Student: The target is acylphosphatase from Euryarchaeota.

Target sequence: MAQARAHVLFFGRVQGVFFRDNTCKKAEETGVTGWVRNVPDGSVEAVFEGEEESVKALIEWCATSQPNARVERHEGRWERPTGEFAGFDIRR

Starting nanobody, numbered sequentially: QVQLVESGGGLVQPGGSLRLSCAASGFTFSSYYMIWVRQAPGKGPEWIAYIDQRGSIMRDDSTKGRFTISRDNAKNTLYLQMTSLKPEDTALYYCARGPSITLDFDYRGPGTQVTVSS

In silico complex, binder last:
Amino acid sequence: MAQARAHVLFFGRVQGVFFRDNTCKKAEETGVTGWVRNVPDGSVEAVFEGEEESVKALIEWCATSQPNARVERHEGRWERPTGEFAGFDIRR
Amino acid sequence: QVQLVESGGGLVQPGGSLRLSCAASGFTFSSYYMIWVRQAPGKGPEWIAYIDQRGSIMRDDSTKGRFTISRDNAKNTLYLQMTSLKPEDTALYYCARGPSITLDFDYRGPGTQVTVSS
Repeated sequence: MAQARAHVLFFGRVQGVFFRDNTCKKAEETGVTGWVRNVPDGSVEAVFEGEEESVKALIEWCATSQPNARVERHEGRWERPTGEFAGFDIRR
Repeated sequence: QVQLVESGGGLVQPGGSLRLSCAASGFTFSSYYMIWVRQAPGKGPEWIAYIDQRGSIMRDDSTKGRFTISRDNAKNTLYLQMTSLKPEDTALYYCARGPSITLDFDYRGPGTQVTVSS
């Protein structure tokens, strides 16, 4: 399975709704590494690295299935995987 | 019948710009995510960017932000604005549709050739 890395911003009602906690839990369940943080402009920023289909599924889940959030849109890019992450972290 | 027809390709000098269009018909365009892909001679297909039903965009980092995907649901048209073109951007560019980013696309167009040469 090909490895992939995505750097994504999520926009909408995404802070103060357990977005980061739920993202971290879902990433751990699916073996995706990286991090998630709140951005001062109100968005949530994440880096996801793992098997390509798992990363794609996590982005879609965050965009459509976060239980308390209302994601209006997301924007991001696919980057070259680095293998730098050991797990998935919430960052400040 | 689902149809996707690309246009806007051609010969352009390095540093130039092109806007590619993908005219869609035979389906509810606004209900699908849309993708631009390119394929250079002797290489496998290279995913460039997608735009989903809500306007969410993902780009491949290899183009370094030089390419911008957009859609006009009123005109059933997908666009790729390319700037600062380089010889390595020479490829067949085609659009495709899919139900989500977790599934392979199910229809693609025949493509439009972009050639970047001095």

All structures and binding outcomes here are computed predictions, not measurements.

Would I regret ordering D to L at position 52?

Tutor: Probably; predicted binding gets worse. The binder's D52, in CDR2, only grazes target H74. With hydrophobic leucine there, no reliable pose emerges, which so slight a contact doesn't explain. The starting design remains our baseline.

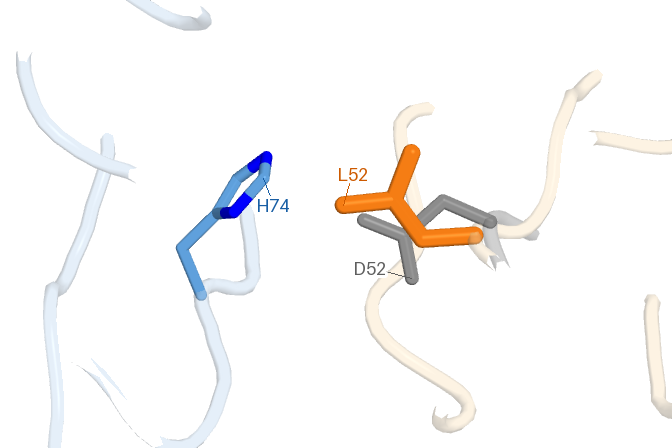
D to L at position 52 beside target H74, with the old side chain gray, the new orange and target residues blue. Each close-up shows one of several predicted models, with close polar atoms joined by dashes; the text goes by what most predictions agree on, which may be fewer bonds.

Student: Does Y to R at position 50 outperform the baseline?

Tutor: No, it is predicted to underperform. The binder's Y50 hydrogen-bonds to target H74, while the variant's placement is uncertain. A flexible, positive side chain may be a poor substitute for the ring and its hydroxyl.

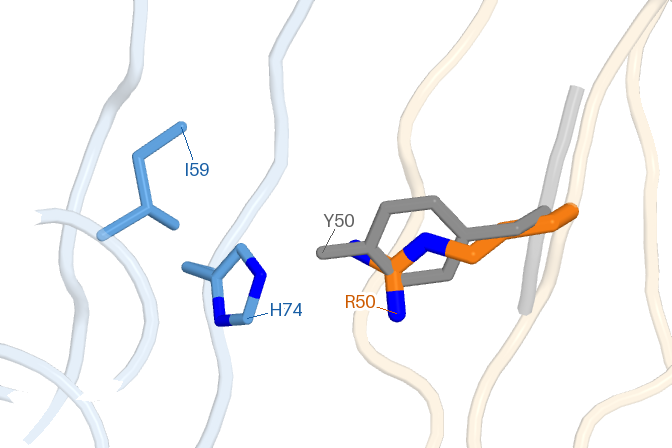
Y to R at position 50, with target I59 and H74.

Student: Verdict on S to G at position 56 plus M to F at position 58?

Tutor: Strongly detrimental, as modelled. In CDR2, S56 hydrogen-bonds to target H74, and M58 rests against target V8, H74, G76, R77 and W78. The variant has no dependable pose, and either edit could be responsible.

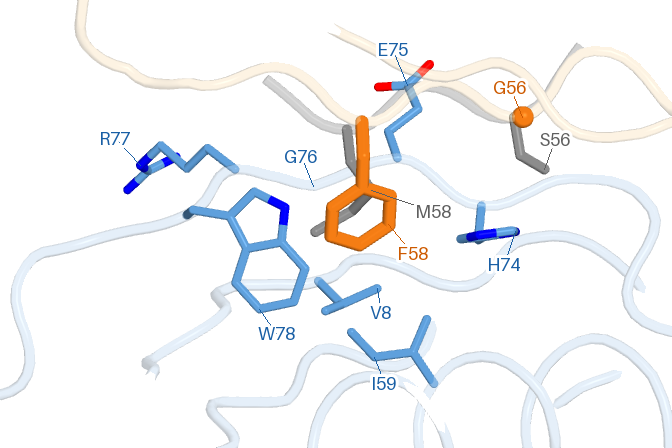
S to G at position 56 and M to F at position 58, with target V8, H74 and W78.

Student: How is binding affected by I to V at position 57 with M to F at position 58?

Tutor: Very negatively, in the prediction, with no convincing pose. The binder's I57 bonds backbone to backbone with target H74 and G76. Valine could do likewise, so I suspect the rigid phenylalanine, though this pair can't establish that.

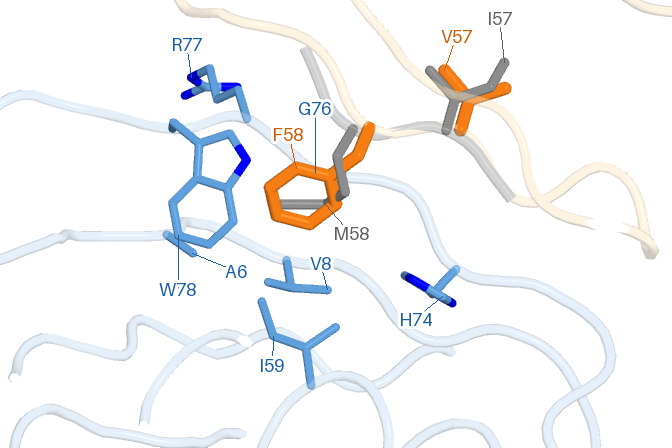
I to V at position 57 and M to F at position 58, with target H74, G76 and W78.

Student: Does D to T at position 52 give tighter binding?

Tutor: Yes, tighter binding is predicted, and this becomes the baseline. Threonine brushes target H74 just as aspartate does, while the binder's T102 gains packing against target E60. A small, uncharged polar residue may suit position 52.

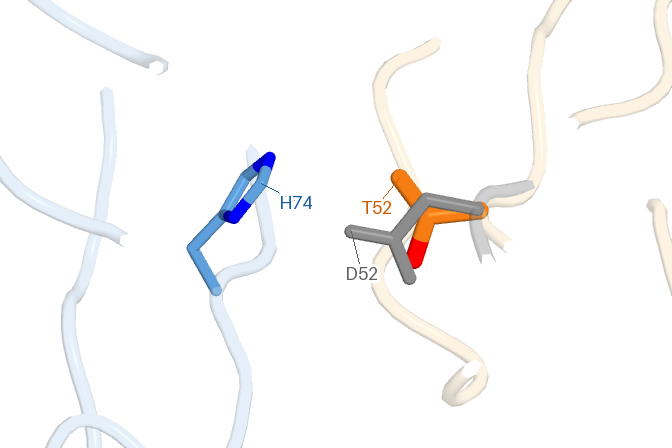
D to T at position 52, with target H74.

Student: Is I to V at position 57, alone, worse than the baseline?

Tutor: No, they're comparable in the prediction, so I57 stays. Valine keeps the backbone bonds to target H74 and G76, which don't involve the side chain. The binder's T102 adds a backbone hydrogen bond to target E60, without evident benefit.

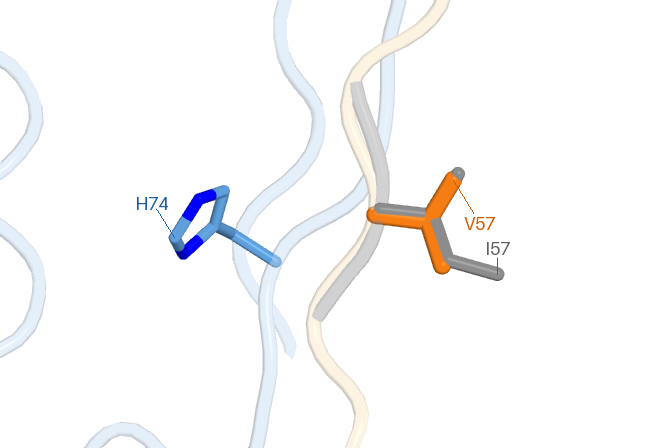
I to V at position 57, with target H74.

Student: On this baseline, would I regret I to V at position 57 with M to F at position 58?

Tutor: Probably; predicted binding is far worse, with no trustworthy pose. Since valine alone is neutral, this points to phenylalanine. Flexible methionine presumably fits against the target's strands in a way the ring cannot.

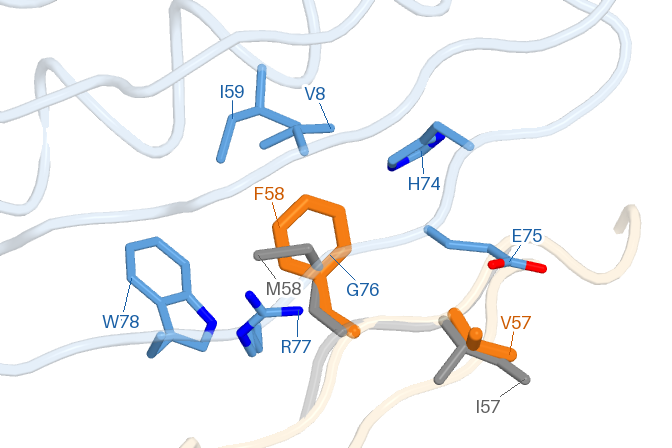
I to V at position 57 and M to F at position 58, with target V8, G76 and W78.

Student: Does I to A at position 57 with I to N at position 101 beat the baseline?

Tutor: No, it is expected to underperform. The binder's A57 keeps the backbone bonds, but in CDR3, polar N101 loses isoleucine's packing against target I59 and E60. Binder Y50 also loses its hydrogen bond, and T102 its packing against target A57 and E60.

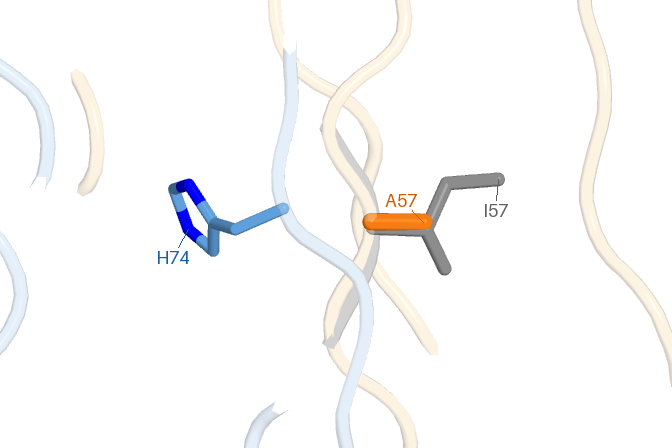
I to A at position 57, with target H74.

Student: Your verdict on S to T at position 56?

Tutor: Highly detrimental, by prediction. The binder's S56 nestles against target H74, hydrogen-bonding to both its backbone and its side chain. Threonine retains a hydroxyl, yet the pose becomes uncertain, suggesting there is no room for its extra methyl.

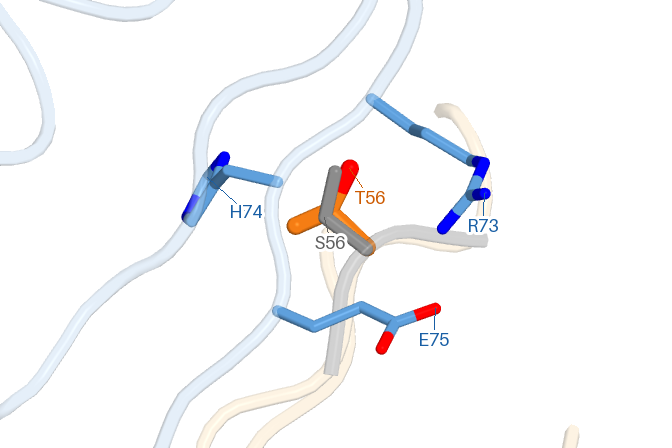
S to T at position 56, with target R73, H74 and E75.

Student: How do R to G at position 54 and M to I at position 58 affect binding?

Tutor: Very negatively, as computed. The baseline's R54 hydrogen-bonds to the backbone of target V71, and M58 packs broadly across the strands. The variant can't be placed reliably. Branched isoleucine may fit poorly, but glycine could also loosen CDR2.

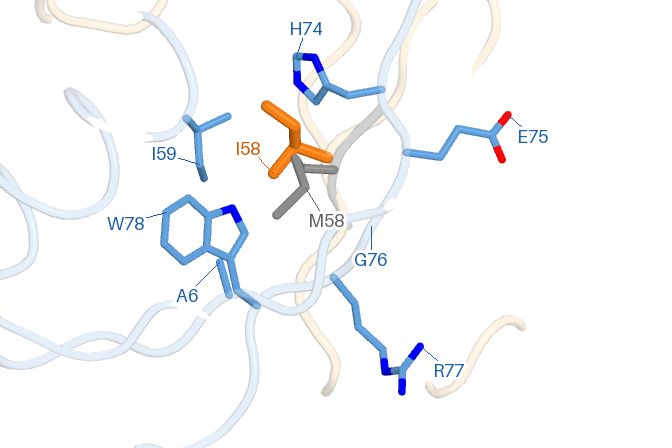
M to I at position 58, laid onto the baseline pose, with target H74, G76 and W78.

Student: Does the variant with R to L at position 54 and S to A at position 56 bind more tightly?

Tutor: No; predicted binding is much weaker, with no clear pose. Leucine can't replace arginine's hydrogen bond to target V71, and alanine lacks serine's hydroxyl for target H74. Either loss might matter.

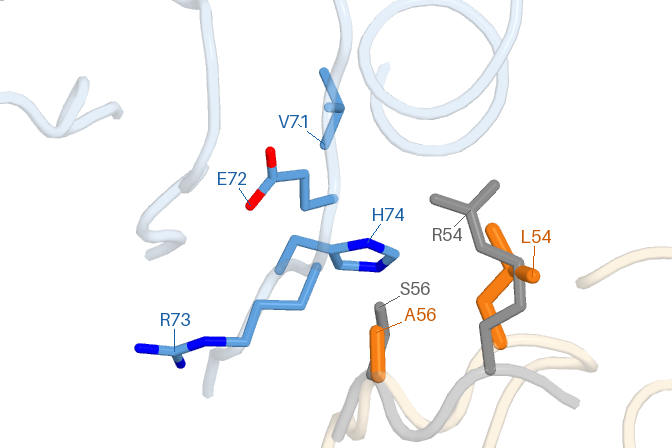
R to L at position 54 and S to A at position 56, with target V71 through H74.

Student: Is S to Y at position 56 with T to D at position 102 worse than the baseline?

Tutor: Yes, far worse in the model, and its placement is unresolved. Tyrosine may crowd target H74. The binder's T102 lies against helix residues K56, A57 and E60 of the target, where aspartate could be repelled by the glutamate.

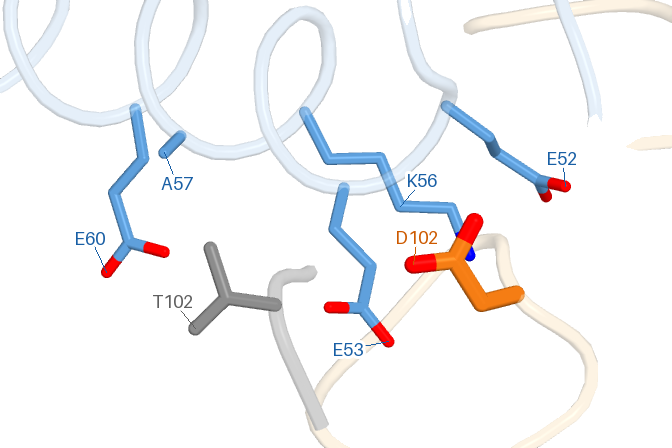
T to D at position 102, laid onto the baseline pose, with target K56, A57 and E60.

Student: Would I regret ordering Y to W at position 50 with I to L at position 101?

Tutor: Probably; expected binding drops. The binder's W50 trades the hydrogen bond to target H74 for packing against target W78, and L101 meets target K56 instead of I59 and E60. Binder M58 and T102 also lose packing against target H74 and E60 respectively, so even conservative swaps seem to disturb the fit.

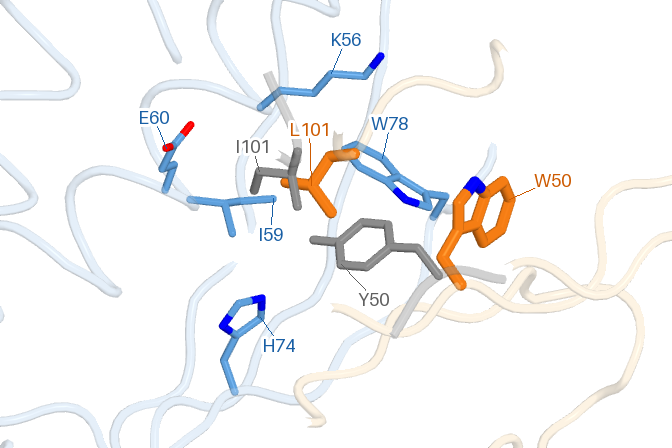
Y to W at position 50 and I to L at position 101, with target K56, H74 and W78.

Student: Does S to M at position 56 with R to Y at position 59 outperform the baseline?

Tutor: No, it falls far short in the prediction and lacks a credible pose. The binder's R59 pairs its backbone with target G76 and W78, as tyrosine could in principle. Methionine adds bulk and removes the hydroxyl beside target H74, a plausible but unisolated cause.

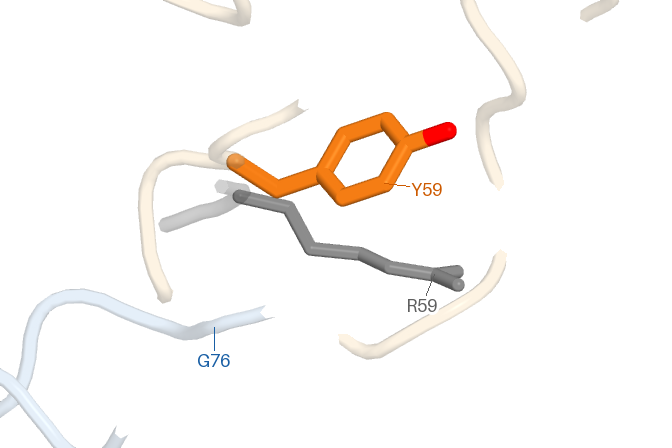
R to Y at position 59, with target G76.

Student: Verdict on T to V at position 102 with D to G at position 104?

Tutor: Beneficial, as predicted, and both join the baseline. The binder's V102 keeps threonine's packing against target K56, A57 and E60, with a backbone hydrogen bond to E60, while I101 gains contact with K56. Position 104 has no steady contact either way. A more hydrophobic surface, a freer loop or less negative charge might help.

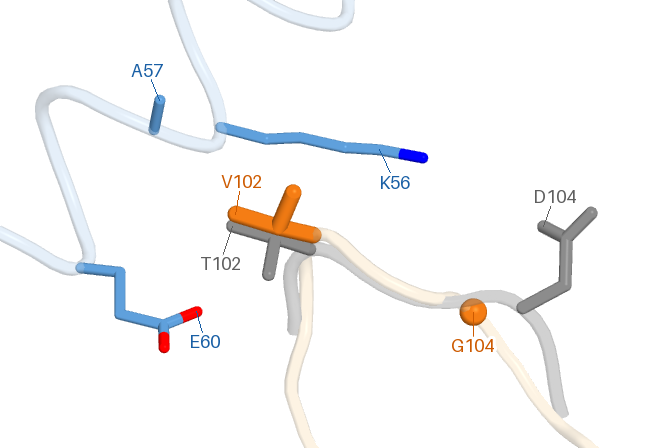
T to V at position 102 and D to G at position 104, with target K56, A57 and E60.

Student: How is binding affected by R to N at position 54 with L to A at position 103?

Tutor: Positively, in the model, so both carry forward. In the outgoing baseline, R54 only skims target V71 and E72, whereas N54 hydrogen-bonds to the backbone of E72. That may explain the gain, although binder position 103, which makes no lasting contact, could act indirectly.

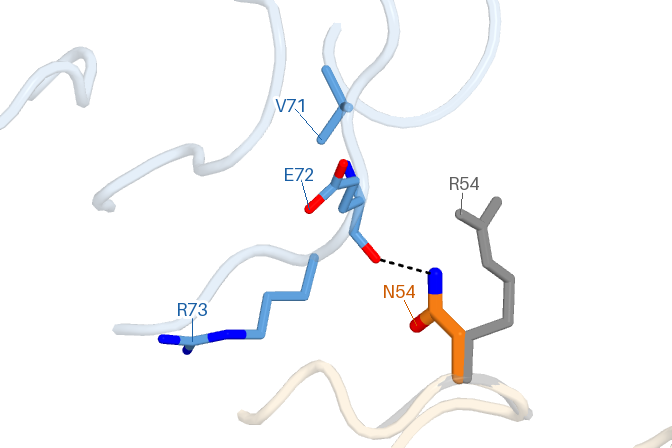
R to N at position 54, with target V71, E72 and R73.

Student: Is binding tighter with M to A at position 58 and S to Y at position 100?

Tutor: No; it is predicted to be far weaker, with no settled pose. Alanine probably can't fill methionine's space against target A6, V8, H74 and G76 through W78. The binder's S100 only grazes target E60, but tyrosine's bulk could contribute too.

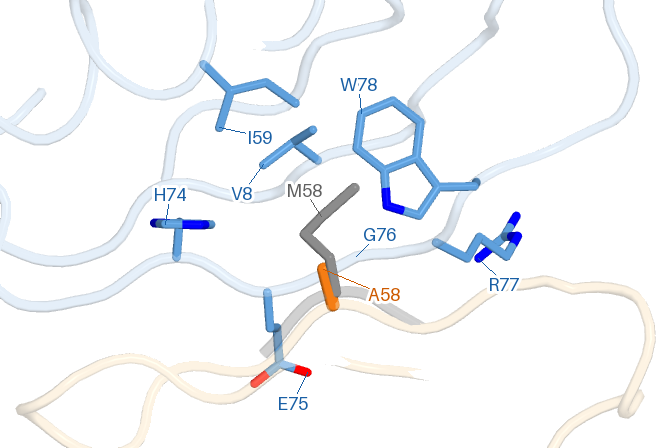
M to A at position 58, laid onto the baseline pose, with target V8, H74 and W78.

Student: Is T to S at position 52 with G to S at position 98 worse than the baseline?

Tutor: No, it's predicted to be better, and becomes the baseline. Position 52 gives up its faint touch on target H74, and position 98 has no steady contact before or after. Binder I101 gains packing against target I59, so the effect may come through loop shape.

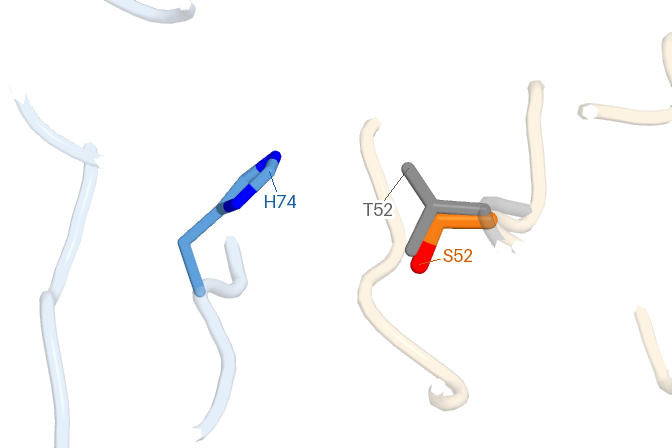
T to S at position 52, with target H74.

Student: Would I regret R to L at position 59 with S to F at position 100?

Tutor: Probably; computed binding is far worse. The binder's L59 keeps the backbone bonds, and F100, like serine, hardly reaches target E60. In the framework, however, W47 loses its packing against target W78, and D61 its packing and salt bridge with target R77. Either edit may shift how the binder sits.

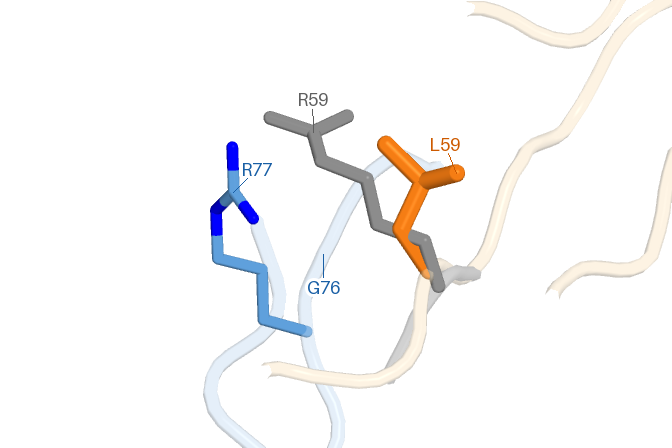
R to L at position 59, with target G76 and R77.

Student: Which design is best overall?

Tutor: The one carrying S52, N54, S98, V102, A103 and G104. It is predicted to bind far better than the start, with a confidently modelled interface.

Its sequence: QVQLVESGGGLVQPGGSLRLSCAASGFTFSSYYMIWVRQAPGKGPEWIAYISQNGSIMRDDSTKGRFTISRDNAKNTLYLQMTSLKPEDTALYYCARSPSIVAGFDYRGPGTQVTVSS

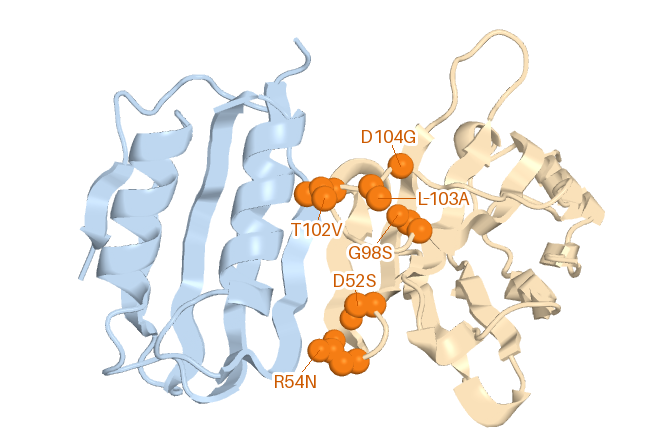
The final complex, with the target pale blue, the binder pale orange and side chains that differ from the start as orange spheres.

Student: What does this target want from a binder?

Tutor: The predictions favor a binder that pairs the backbone of positions 57, 59 and 61 with the target strand from H74 to W78. Around that pairing, they favor small, hydroxyl-bearing S56 and aromatic Y50 bonding to target H74, flexible M58 across the strands, and framework W47 and D61 meeting target W78 and R77.

They also favor hydrophobic I101 and V102 against the target helix, a small neutral polar residue at 52, and N54 reaching the target backbone, though V102 and N54 each arrive with another edit.

Valine is tolerated at 57, but every variant altering the binder's Y50, S56, M58, R59 or I101 fares worse, often as part of a pair. Above all, the predictions argue against extra bulk at 56 and a rigid ring at 58.